This site asks a binder to handle concentrated negative charge and a partly nonpolar surface at the same time. The target, a DUF2262 domain-containing protein from Chitinophaga terrae, presents an acidic helix beside strands and loops where carboxylates mix with aliphatic and aromatic side chains. Covering a carboxylate strips away its water, a cost that new polar partners have to repay.

Target sequence: MGLFNFFKKPLRINDEFFGPLRYIEIKGARGYFEGKGLFAPLGYETEYLIEAETSGPAEWQKEFYKNLQLEFDGYIEKIKPLITDELREEDPDIEIGDFKDEFTLVNITIPFSHTPVVRWNMAFTTIHEADHYVTVEFSGDEPVEAVLE

Starting antibody Fv: VH: EVQLQESGPSLVKPSQTLSLTCSVTGDSISVKKWSWIRKFPGNKLEYMGYIKSSGKTNYHPSLKSRISITRDTSKNQYYLQLNSVTTEDTATYYCARRFYEYWGQGTSVTVSS VL: DIVLTQSPATLSVTPGDSVSLSCRASQSVVFMLHWYQQKSHESPRLLIKYAKTLESGIPSRFSGSGSGTDFTLSINSVETEDFGMYFCQQVLFSPRTFGGGTKLEIK

Here is the predicted structure of the unmutated complex.
Amino acid sequence: MGLFNFFKKPLRINDEFFGPLRYIEIKGARGYFEGKGLFAPLGYETEYLIEAETSGPAEWQKEFYKNLQLEFDGYIEKIKPLITDELREEDPDIEIGDFKDEFTLVNITIPFSHTPVVRWNMAFTTIHEADHYVTVEFSGDEPVEAVLE
Amino acid sequence: EVQLQESGPSLVKPSQTLSLTCSVTGDSISVKKWSWIRKFPGNKLEYMGYIKSSGKTNYHPSLKSRISITRDTSKNQYYLQLNSVTTEDTATYYCARRFYEYWGQGTSVTVSS
Amino acid sequence: DIVLTQSPATLSVTPGDSVSLSCRASQSVVFMLHWYQQKSHESPRLLIKYAKTLESGIPSRFSGSGSGTDFTLSINSVETEDFGMYFCQQVLFSPRTFGGGTKLEIK
Repeated sequence: MGLFNFFKKPLRINDEFFGPLRYIEIKGARGYFEGKGLFAPLGYETEYLIEAETSGPAEWQKEFYKNLQLEFDGYIEKIKPLITDELREEDPDIEIGDFKDEFTLVNITIPFSHTPVVRWNMAFTTIHEADHYVTVEFSGDEPVEAVLE
Repeated sequence: EVQLQESGPSLVKPSQTLSLTCSVTGDSISVKKWSWIRKFPGNKLEYMGYIKSSGKTNYHPSLKSRISITRDTSKNQYYLQLNSVTTEDTATYYCARRFYEYWGQGTSVTVSS
Repeated sequence: DIVLTQSPATLSVTPGDSVSLSCRASQSVVFMLHWYQQKSHESPRLLIKYAKTLESGIPSRFSGSGSGTDFTLSINSVETEDFGMYFCQQVLFSPRTFGGGTKLEIK
């Protein structure tokens, strides 16, 4: 049975924008590409998961990632109050001083659909709660929930 | 030691409102999130919603039109109200703290005429 | 909603066996997946956070692995107190959803 998977190689592509990607199939559903690349506003690599067909990421997903990077300071300003509210559930005196120093972006989900209400996430580690991740869910460009779970 | 305890009726008629109480000891409900979760026959668990330290709530979208979570901080209790119940709301109902590290024992509710 | 499919539905083992329980997501949840144990007549108990981080007070015979859509809970040398239901939960997308459970029972 070791040869059963011989004929079903994982799809790998080298996308011009996203770099090396590996496609993960989901039985009965749309798969996704996984990869990692520089997130320019933070100056380090982050992982991303790109919901897509086997033909590769769409042009609008490239624009999505570019715009996220360009507007990142604006996203920080929108998410900081939500994240502060979450952190203060354990310690009411917590303040976020410098978001980029205190949080590390570890993953971005890049959605399949290009709609004003598309749902997607960013995930962070934080110095404020070492045992938990902060996830922020968006609808379009608006954060709808920050969760420390 | 943090403890949560659900209480309320075990039988509710269709179209009525289900009302449950979670009594908390060992922690203050005025801080942290406090959740309601239910388990249907057949072992299906469903998140229902929570109430935050600010008093703001978050609800499962499918329940949003008929759920209410409230609290009384002086009694250290928080509450679930689920309006217009049907037999599909028959479940064991649990209260739980923020990270789901503390749960109540659960209370079984049957919706039947 | 993200559907979590757990398999097998029932797993019958002898104490001392090592086992693996599967949880598969309908779309990637990255590593944002928790595991719970529920024994008969008890409430759920958090075992593992974020796919692989053991909750405080949980025995080291429990471990978790996986990411994206495929996750595994492993129990090395099952003890008699381990029999019961096991549930996975995704915590990336709203609404948070649970799997249908795996029953671990004595053979």

The prefixes H: and L: mark the binder's heavy and light chains, and residues without a prefix belong to the target. Numbering runs sequentially along each chain. Every structure and outcome here is a computational prediction, with no laboratory measurement behind it.

At the start, the heavy chain faces the helix bearing Asp85, Glu86, Glu89 and Glu90, while the light chain lies across the strands. Both reach Glu149, the last residue of the target sequence. Each step is compared with the baseline, the best design up to that point.

## Step 1: L:His34

Tyrosine in place of L:His34, in CDR-L1, is expected to hurt. Either ring only grazes Glu149, so the extra bulk adds no useful contact. Meanwhile L:Tyr50 loses its packing against His132 and its hydrogen bond to the Tyr133 backbone, suggesting that the larger ring disturbs this neighbor. The baseline keeps histidine.

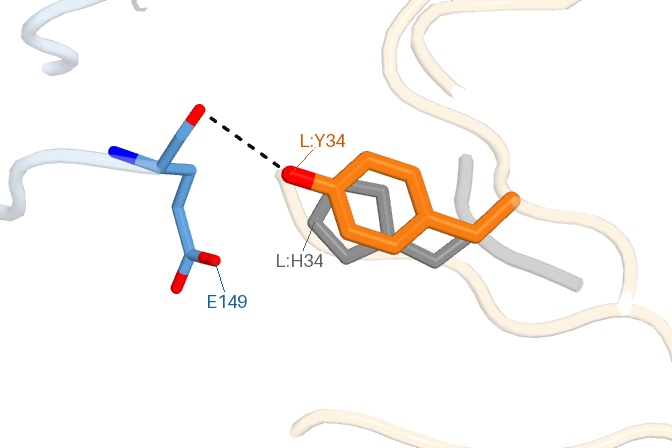
Tyrosine in place of L:His34 near Glu149, with the old side chain gray, the new one orange and target residues blue. These views use one predicted model apiece and draw its polar contacts as dashes; only those that persist from model to model count as bonds in the text.

## Step 2: H:Lys52 and L:Ser94

Arginine in place of H:Lys52 (CDR-H2), together with phenylalanine in place of L:Ser94 (CDR-L3), leaves predicted affinity about the same. Arginine trades lysine's salt bridge with Asp85 for bridges with Glu86 and Glu89. Phenylalanine keeps the backbone hydrogen bond to Glu137 but, lacking a hydroxyl, gives up serine's side-chain bonds to Glu137 and Glu145. Gains and losses may cancel, and neither edit is kept.

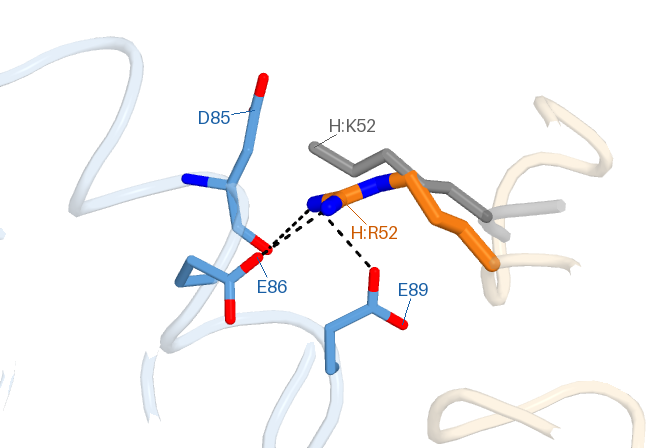
Arginine in place of H:Lys52, with Asp85, Glu86 and Glu89.

## Step 3: H:Phe99 and L:Tyr50

With tyrosine in place of H:Phe99 (CDR-H3) and arginine in place of L:Tyr50 (CDR-L2), the design is predicted to bind more tightly. H:Tyr99 still rests against His132 and Leu148, though no longer against Glu90 or Glu149. L:Arg50 keeps the contacts with Glu149 and the packing on Tyr133, lets go of His132, and shifts a hydrogen bond from the backbone of Tyr133 to that of Asp131. L:His34 also gains a bond to Glu149.

A hydroxyl and a positive charge both plausibly suit these acidic surroundings, but their contributions cannot be separated. Both enter the baseline.

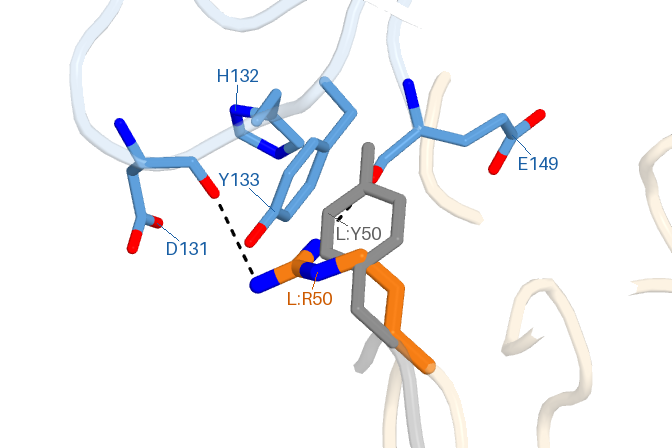
Arginine in place of L:Tyr50, with Asp131, His132, Tyr133 and Glu149.

## Step 4: L:Ser28

Isoleucine in place of L:Ser28, in CDR-L1, is expected to enhance affinity greatly. In the baseline, serine packs only against Tyr32. Isoleucine spreads across Tyr32, Leu49, Glu51 and Thr109 on the strands. Burying a branched hydrocarbon against the aromatic ring and the leucine is the likely source of the gain, which comes despite lost polar contacts from the heavy chain to Asp85, Glu89 and Glu145. L:Ile28 is carried forward.

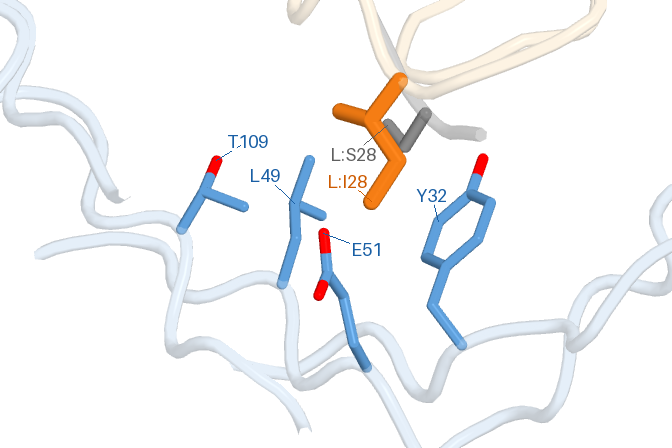
Isoleucine in place of L:Ser28, with Tyr32, Leu49, Glu51 and Thr109.

## Step 5: H:Tyr99, L:Arg50 and L:Leu92

This step puts phenylalanine in place of H:Tyr99, tyrosine in place of L:Arg50 and glutamine in place of L:Leu92 (CDR-L3). The result is expected to be a much weaker binder.

H:Phe99 touches the same residues as the tyrosine it replaces. L:Tyr50 recovers its original contacts but forfeits the backbone hydrogen bond and salt bridge that arginine now makes with Asp131. L:Gln92 exchanges packing against Thr135 for a hydrogen bond to Asn121. The loss cannot be assigned to any one edit, and all are dropped.

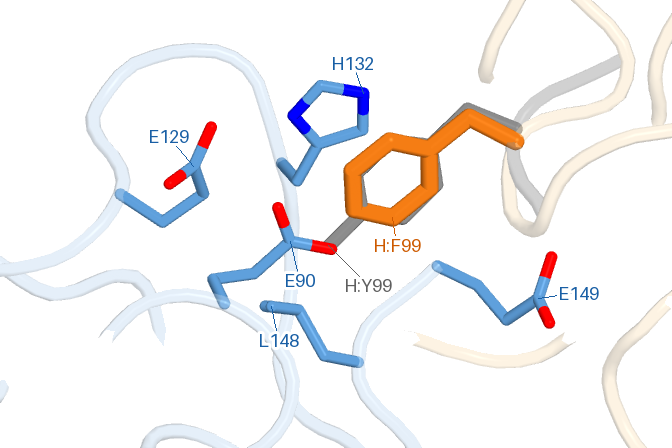
Phenylalanine in place of H:Tyr99, with Glu90, Glu129, His132, Leu148 and Glu149.

## Step 6: L:Phe93

Leucine in place of L:Phe93, in CDR-L3, is predicted to be harmless, with no clear benefit. Both side chains lean on Glu137, so the contact apparently does not need an aromatic ring. The baseline retains phenylalanine.

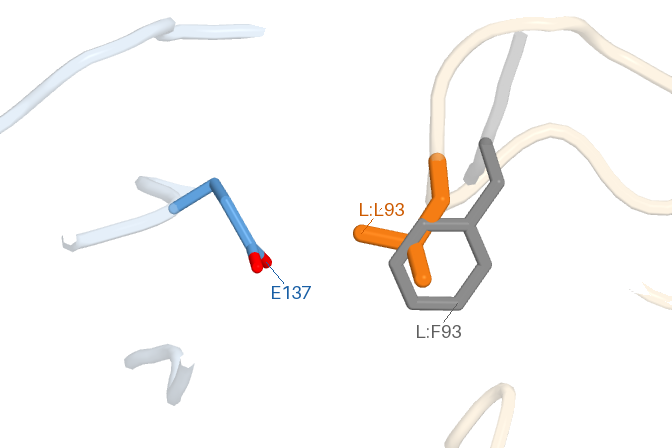
Leucine in place of L:Phe93, beside Glu137.

## Step 7: H:Ser54

Putting asparagine in place of H:Ser54, in CDR-H2, is expected to make little difference. Neither small polar residue holds a lasting contact with the target, which fits the flat result. The edit is set aside.

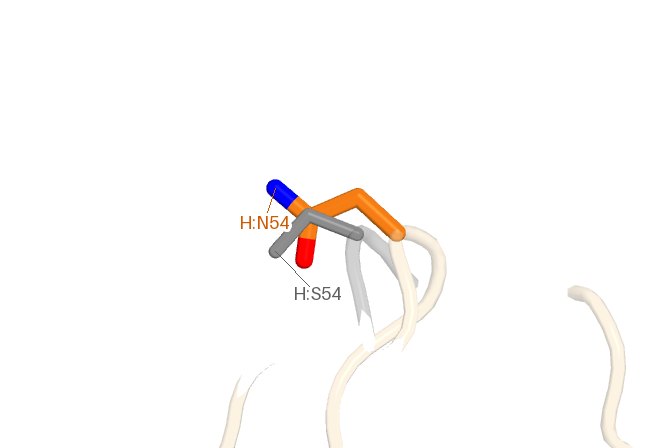
Asparagine in place of H:Ser54, with no target residue close enough to draw.

## Step 8: L:Leu92 and L:Phe93

Valine in place of L:Leu92, combined with leucine in place of L:Phe93, is expected to reduce affinity. The new residues still meet Thr135 and Glu137, respectively, while H:Tyr99 slips away from Glu90. Since L:Leu93 alone is neutral in step 6, suspicion falls on valine, whose shorter side chain may fill the space over Thr135 less well. The baseline stands.

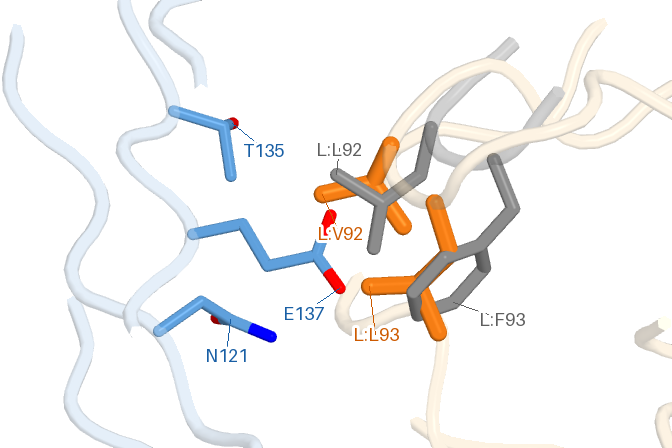
Valine in place of L:Leu92 and leucine in place of L:Phe93, with Asn121, Thr135 and Glu137.

## Step 9: L:Val30

A design with glutamine in place of L:Val30, in CDR-L1, is predicted to bind more weakly. Valine simply sits against Asn107. Glutamine preserves that contact and adds hydrogen bonds to Asn107, Thr109 and Asn121, and new salt bridges appear along the helix.

The added contacts do not explain the decline. One possibility is that the bonds fail to repay the cost of dehydrating and immobilizing a flexible amide. Valine stays.

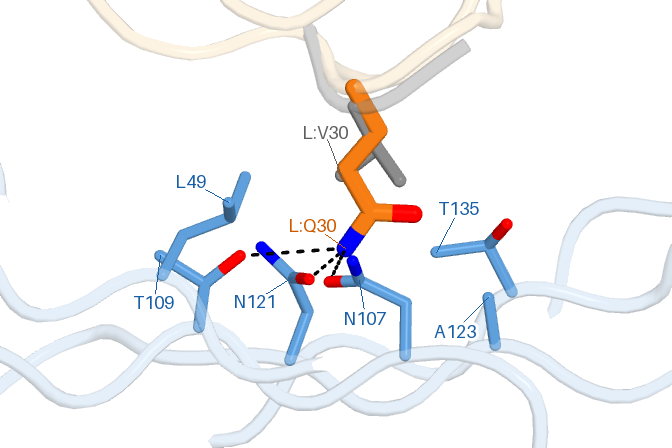
Glutamine in place of L:Val30, with Leu49, Asn107, Thr109, Asn121, Ala123 and Thr135.

## Step 10: H:Ser54, L:Arg50 and L:Phe93

Asparagine in place of H:Ser54, tyrosine in place of L:Arg50 and leucine in place of L:Phe93 are together expected to help. H:Asn54 remains clear of the target, and L:Leu93 remains against Glu137. L:Tyr50 gives up Asp131 but regains packing on His132 and the hydrogen bond to the Tyr133 backbone. Nearby, H:Arg98 bonds to the Leu148 backbone and H:Tyr100 to Glu149.

The edits at H:54 and L:93 are each neutral alone, which points toward the tyrosine, although a joint effect is possible. The result also suggests that the gain in step 3 may owe more to H:Tyr99 than to arginine. All three edits pass into the baseline.

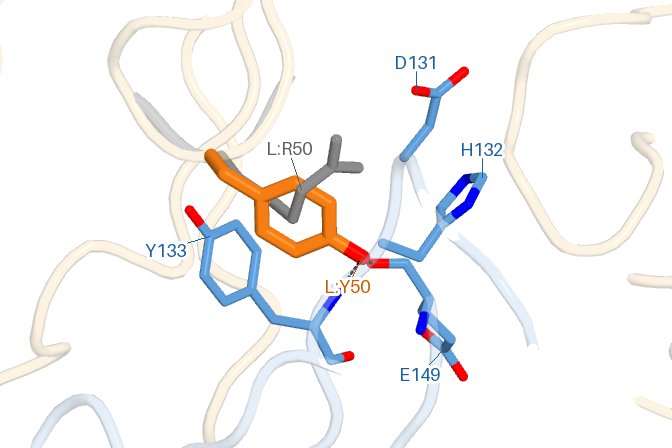
Tyrosine in place of L:Arg50, with Asp131, His132, Tyr133 and Glu149.

## Step 11: L:Lys52

Serine in place of L:Lys52, in CDR-L2, is expected neither to help nor to hurt. Neither residue engages the target consistently. Even against an acidic protein, a positive charge outside the contact surface seems to add little. The baseline keeps lysine.

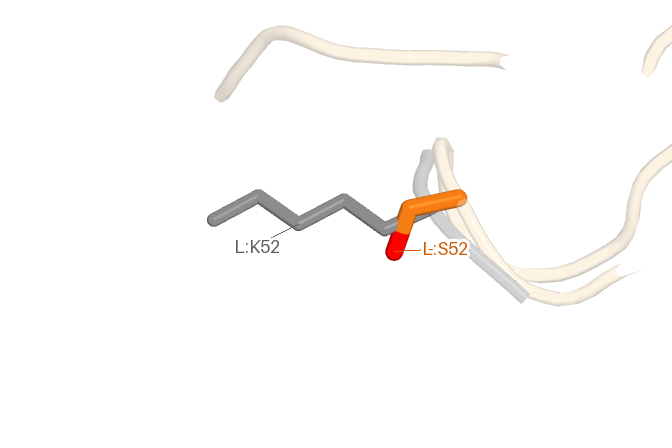
Serine in place of L:Lys52, with no target residue near enough to show.

## Step 12: H:Arg98

Tyrosine in place of H:Arg98, in CDR-H3, is predicted to be harmful. Arginine forms salt bridges with Glu86 and Glu90, donates hydrogen bonds to the backbones of Glu86 and Leu148, and lies against Glu89 and Leu148. Tyrosine contacts only Glu149, through packing and a hydrogen bond, while H:Tyr100 and L:His34 lose their bonds to that residue. A neutral ring apparently cannot replace a long cation that links the helix to the target's tail. Arginine is retained.

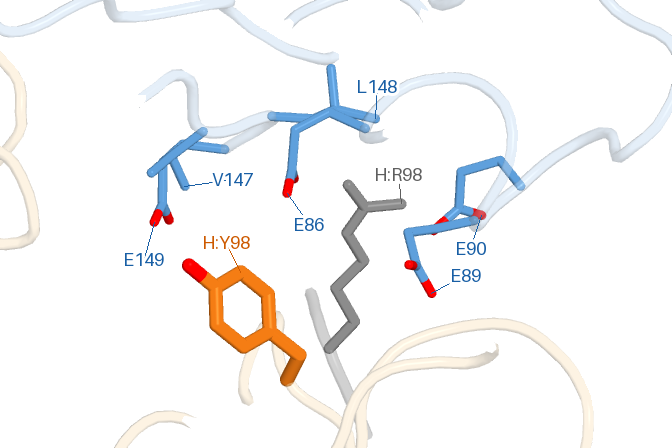
Tyrosine in place of H:Arg98, with Glu86, Glu89, Glu90, Val147, Leu148 and Glu149.

## Step 13: H:Arg98

With glutamate in place of H:Arg98, the design is expected to be a weaker binder. Arginine's network disappears, and the new carboxylate sits close to the like charge of Glu149. H:Lys52 picks up salt bridges with Glu86 and Glu89, evidently without making up the difference. Repulsion may contribute, but the decline with neutral tyrosine suggests that losing arginine is costly in itself. The baseline is unchanged.

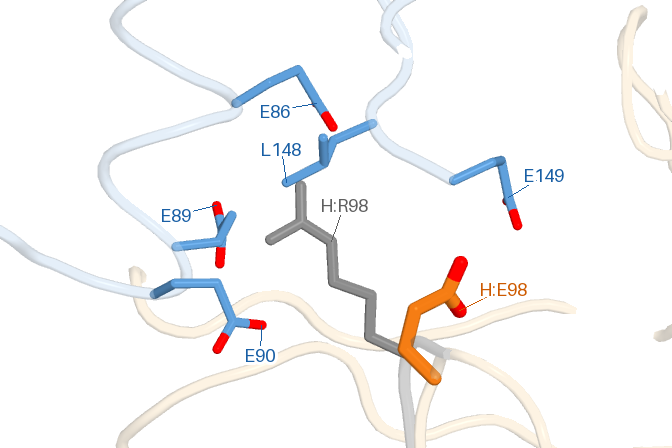
Glutamate in place of H:Arg98, with Glu86, Glu89, Glu90, Leu148 and Glu149.

## Step 14: L:Phe31

Predicted binding holds about level with lysine in place of L:Phe31, in CDR-L1. Phenylalanine touches Val106 and Tyr133, whereas lysine keeps only Tyr133. Its methylene groups may stand in for part of the ring, and a new salt bridge from H:Lys52 to Glu89 may offset some loss. The edit is not adopted.

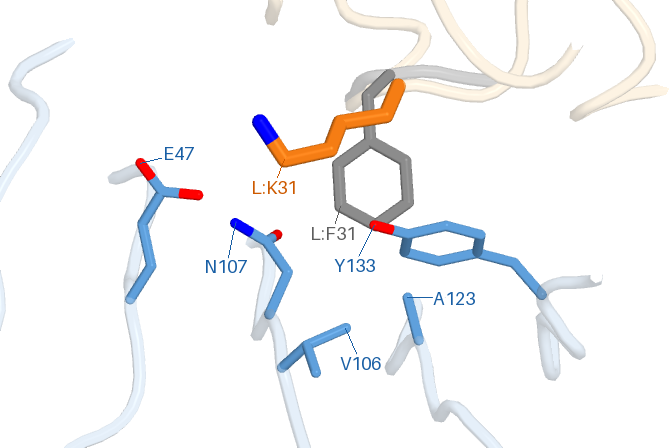
Lysine in place of L:Phe31, with Glu47, Val106, Asn107, Ala123 and Tyr133.

## Step 15: H:Tyr100, L:Ile28 and L:Tyr50

Arginine in place of H:Tyr100 (CDR-H3), glycine in place of L:Ile28 and isoleucine in place of L:Tyr50 are jointly expected to reduce affinity sharply. H:Arg100 swaps a hydrogen bond to Glu149 for a salt bridge with Glu129. L:Gly28 abandons the packing on Tyr32, Leu49 and Glu51, merely brushing Ile26 and Tyr32. L:Ile50 still meets Tyr133 and Glu149 but cannot hydrogen-bond to their backbones, and it loses His132.

Step 4 makes the missing L:Ile28 side chain a likely contributor, though no edit is isolated here. None is kept.

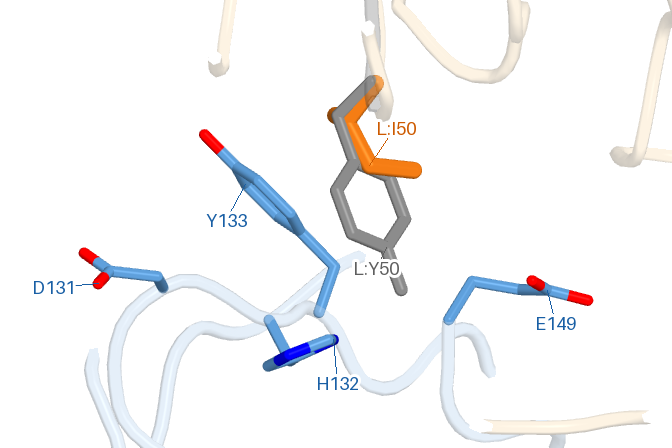
Isoleucine in place of L:Tyr50, with Asp131, His132, Tyr133 and Glu149.

## Step 16: L:Leu92

On its own, glutamine in place of L:Leu92 is expected to hurt. Leucine's packing against Asn121 and Thr135 gives way to a hydrogen bond with Asn121, and H:Tyr100 and L:His34 lose their bonds to Glu149. Read alongside the valine variant, this suggests that the position needs both the reach and the nonpolar character of leucine. Glutamine may therefore explain part of the drop in step 5. Leucine remains.

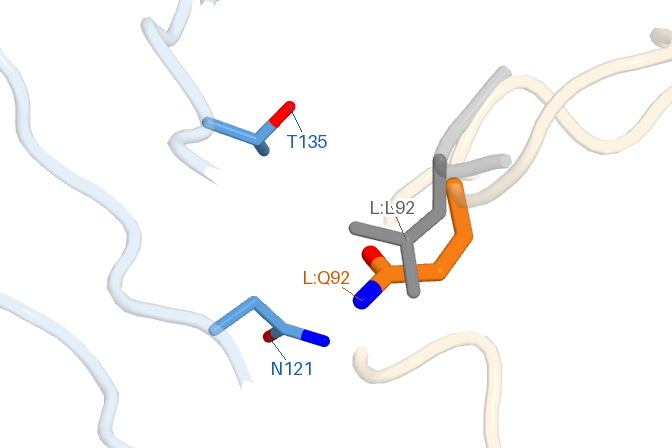
Glutamine in place of L:Leu92, with Asn121 and Thr135.

## Step 17: H:Trp34

Valine in place of H:Trp34, in CDR-H1, is predicted to be helpful. Neither residue makes a stable contact with the target, so direct contacts offer no explanation. Nearby, a backbone hydrogen bond to Glu89 is lost at H:Lys32 and gained at H:Lys33, H:Tyr50 bonds to Glu145, and H:Lys52 pairs with Glu86. The smaller side chain may let these loops settle differently against the target. H:Val34 joins the baseline.

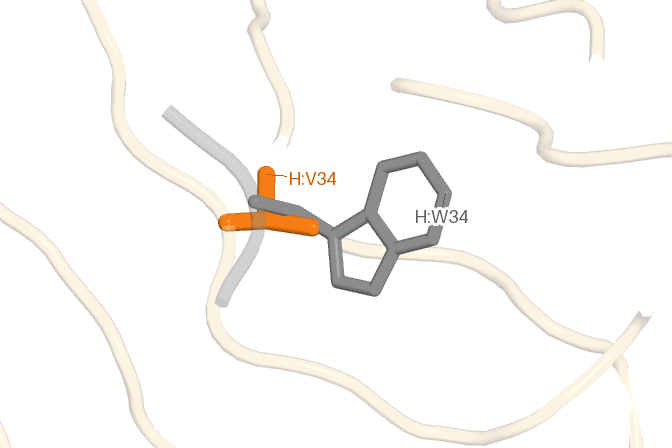
Valine in place of H:Trp34, with no target residue within drawing range.

## What the predictions favor

The best design overall comes from step 17: VH: EVQLQESGPSLVKPSQTLSLTCSVTGDSISVKKVSWIRKFPGNKLEYMGYIKSNGKTNYHPSLKSRISITRDTSKNQYYLQLNSVTTEDTATYYCARRYYEYWGQGTSVTVSS VL: DIVLTQSPATLSVTPGDSVSLSCRASQIVVFMLHWYQQKSHESPRLLIKYAKTLESGIPSRFSGSGSGTDFTLSINSVETEDFGMYFCQQVLLSPRTFGGGTKLEIK

It differs from the start by H:Val34, H:Asn54, H:Tyr99, L:Ile28 and L:Leu93. It is predicted to bind much more tightly than the starting design, and its interface is modelled with confidence.

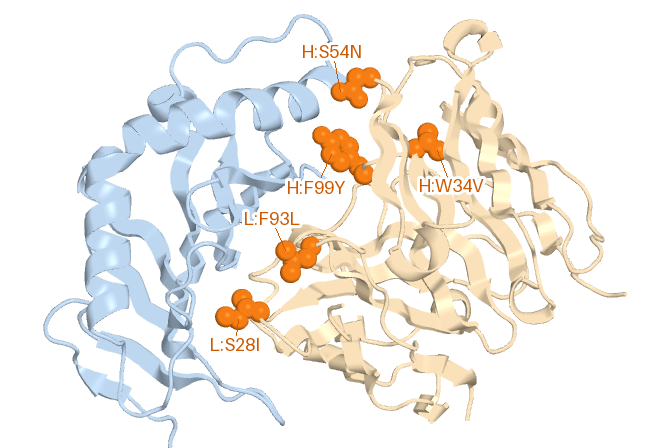
The whole final complex, with the target pale blue, the binder pale orange and side chains that differ from the start as orange spheres.

At the acidic helix, the predictions favor positive side chains that reach the carboxylates directly. H:Arg98 is the best-supported case, joined in the final model by H:Lys32, H:Lys33 and H:Lys52. Around His132, Tyr133 and Glu149, they favor rings that can also donate hydrogen bonds: H:Tyr99, H:Tyr100, L:Tyr50 and the compact L:His34, although the tyrosines are tested only in combined edits. L:Arg96 adds salt bridges with Glu145 and Glu149.

On the strands, the preference is for well-fitted aliphatic side chains. L:Ile28 against Tyr32 and Leu49 gives the largest predicted gain from a single edit, while L:Val30 covers Asn107 and L:Leu92 covers Thr135. L:31, L:52, L:93 and H:54 tolerate the alternatives tried, and H:34 favors valine over tryptophan, apparently through an indirect effect.

The predictions argue against replacing H:Arg98 with a neutral ring or an acid, enlarging L:34 to tyrosine, or shrinking L:28 and L:92. They also disfavor glutamine at L:30 and L:92, where snug nonpolar contact appears to be worth more than added hydrogen bonds.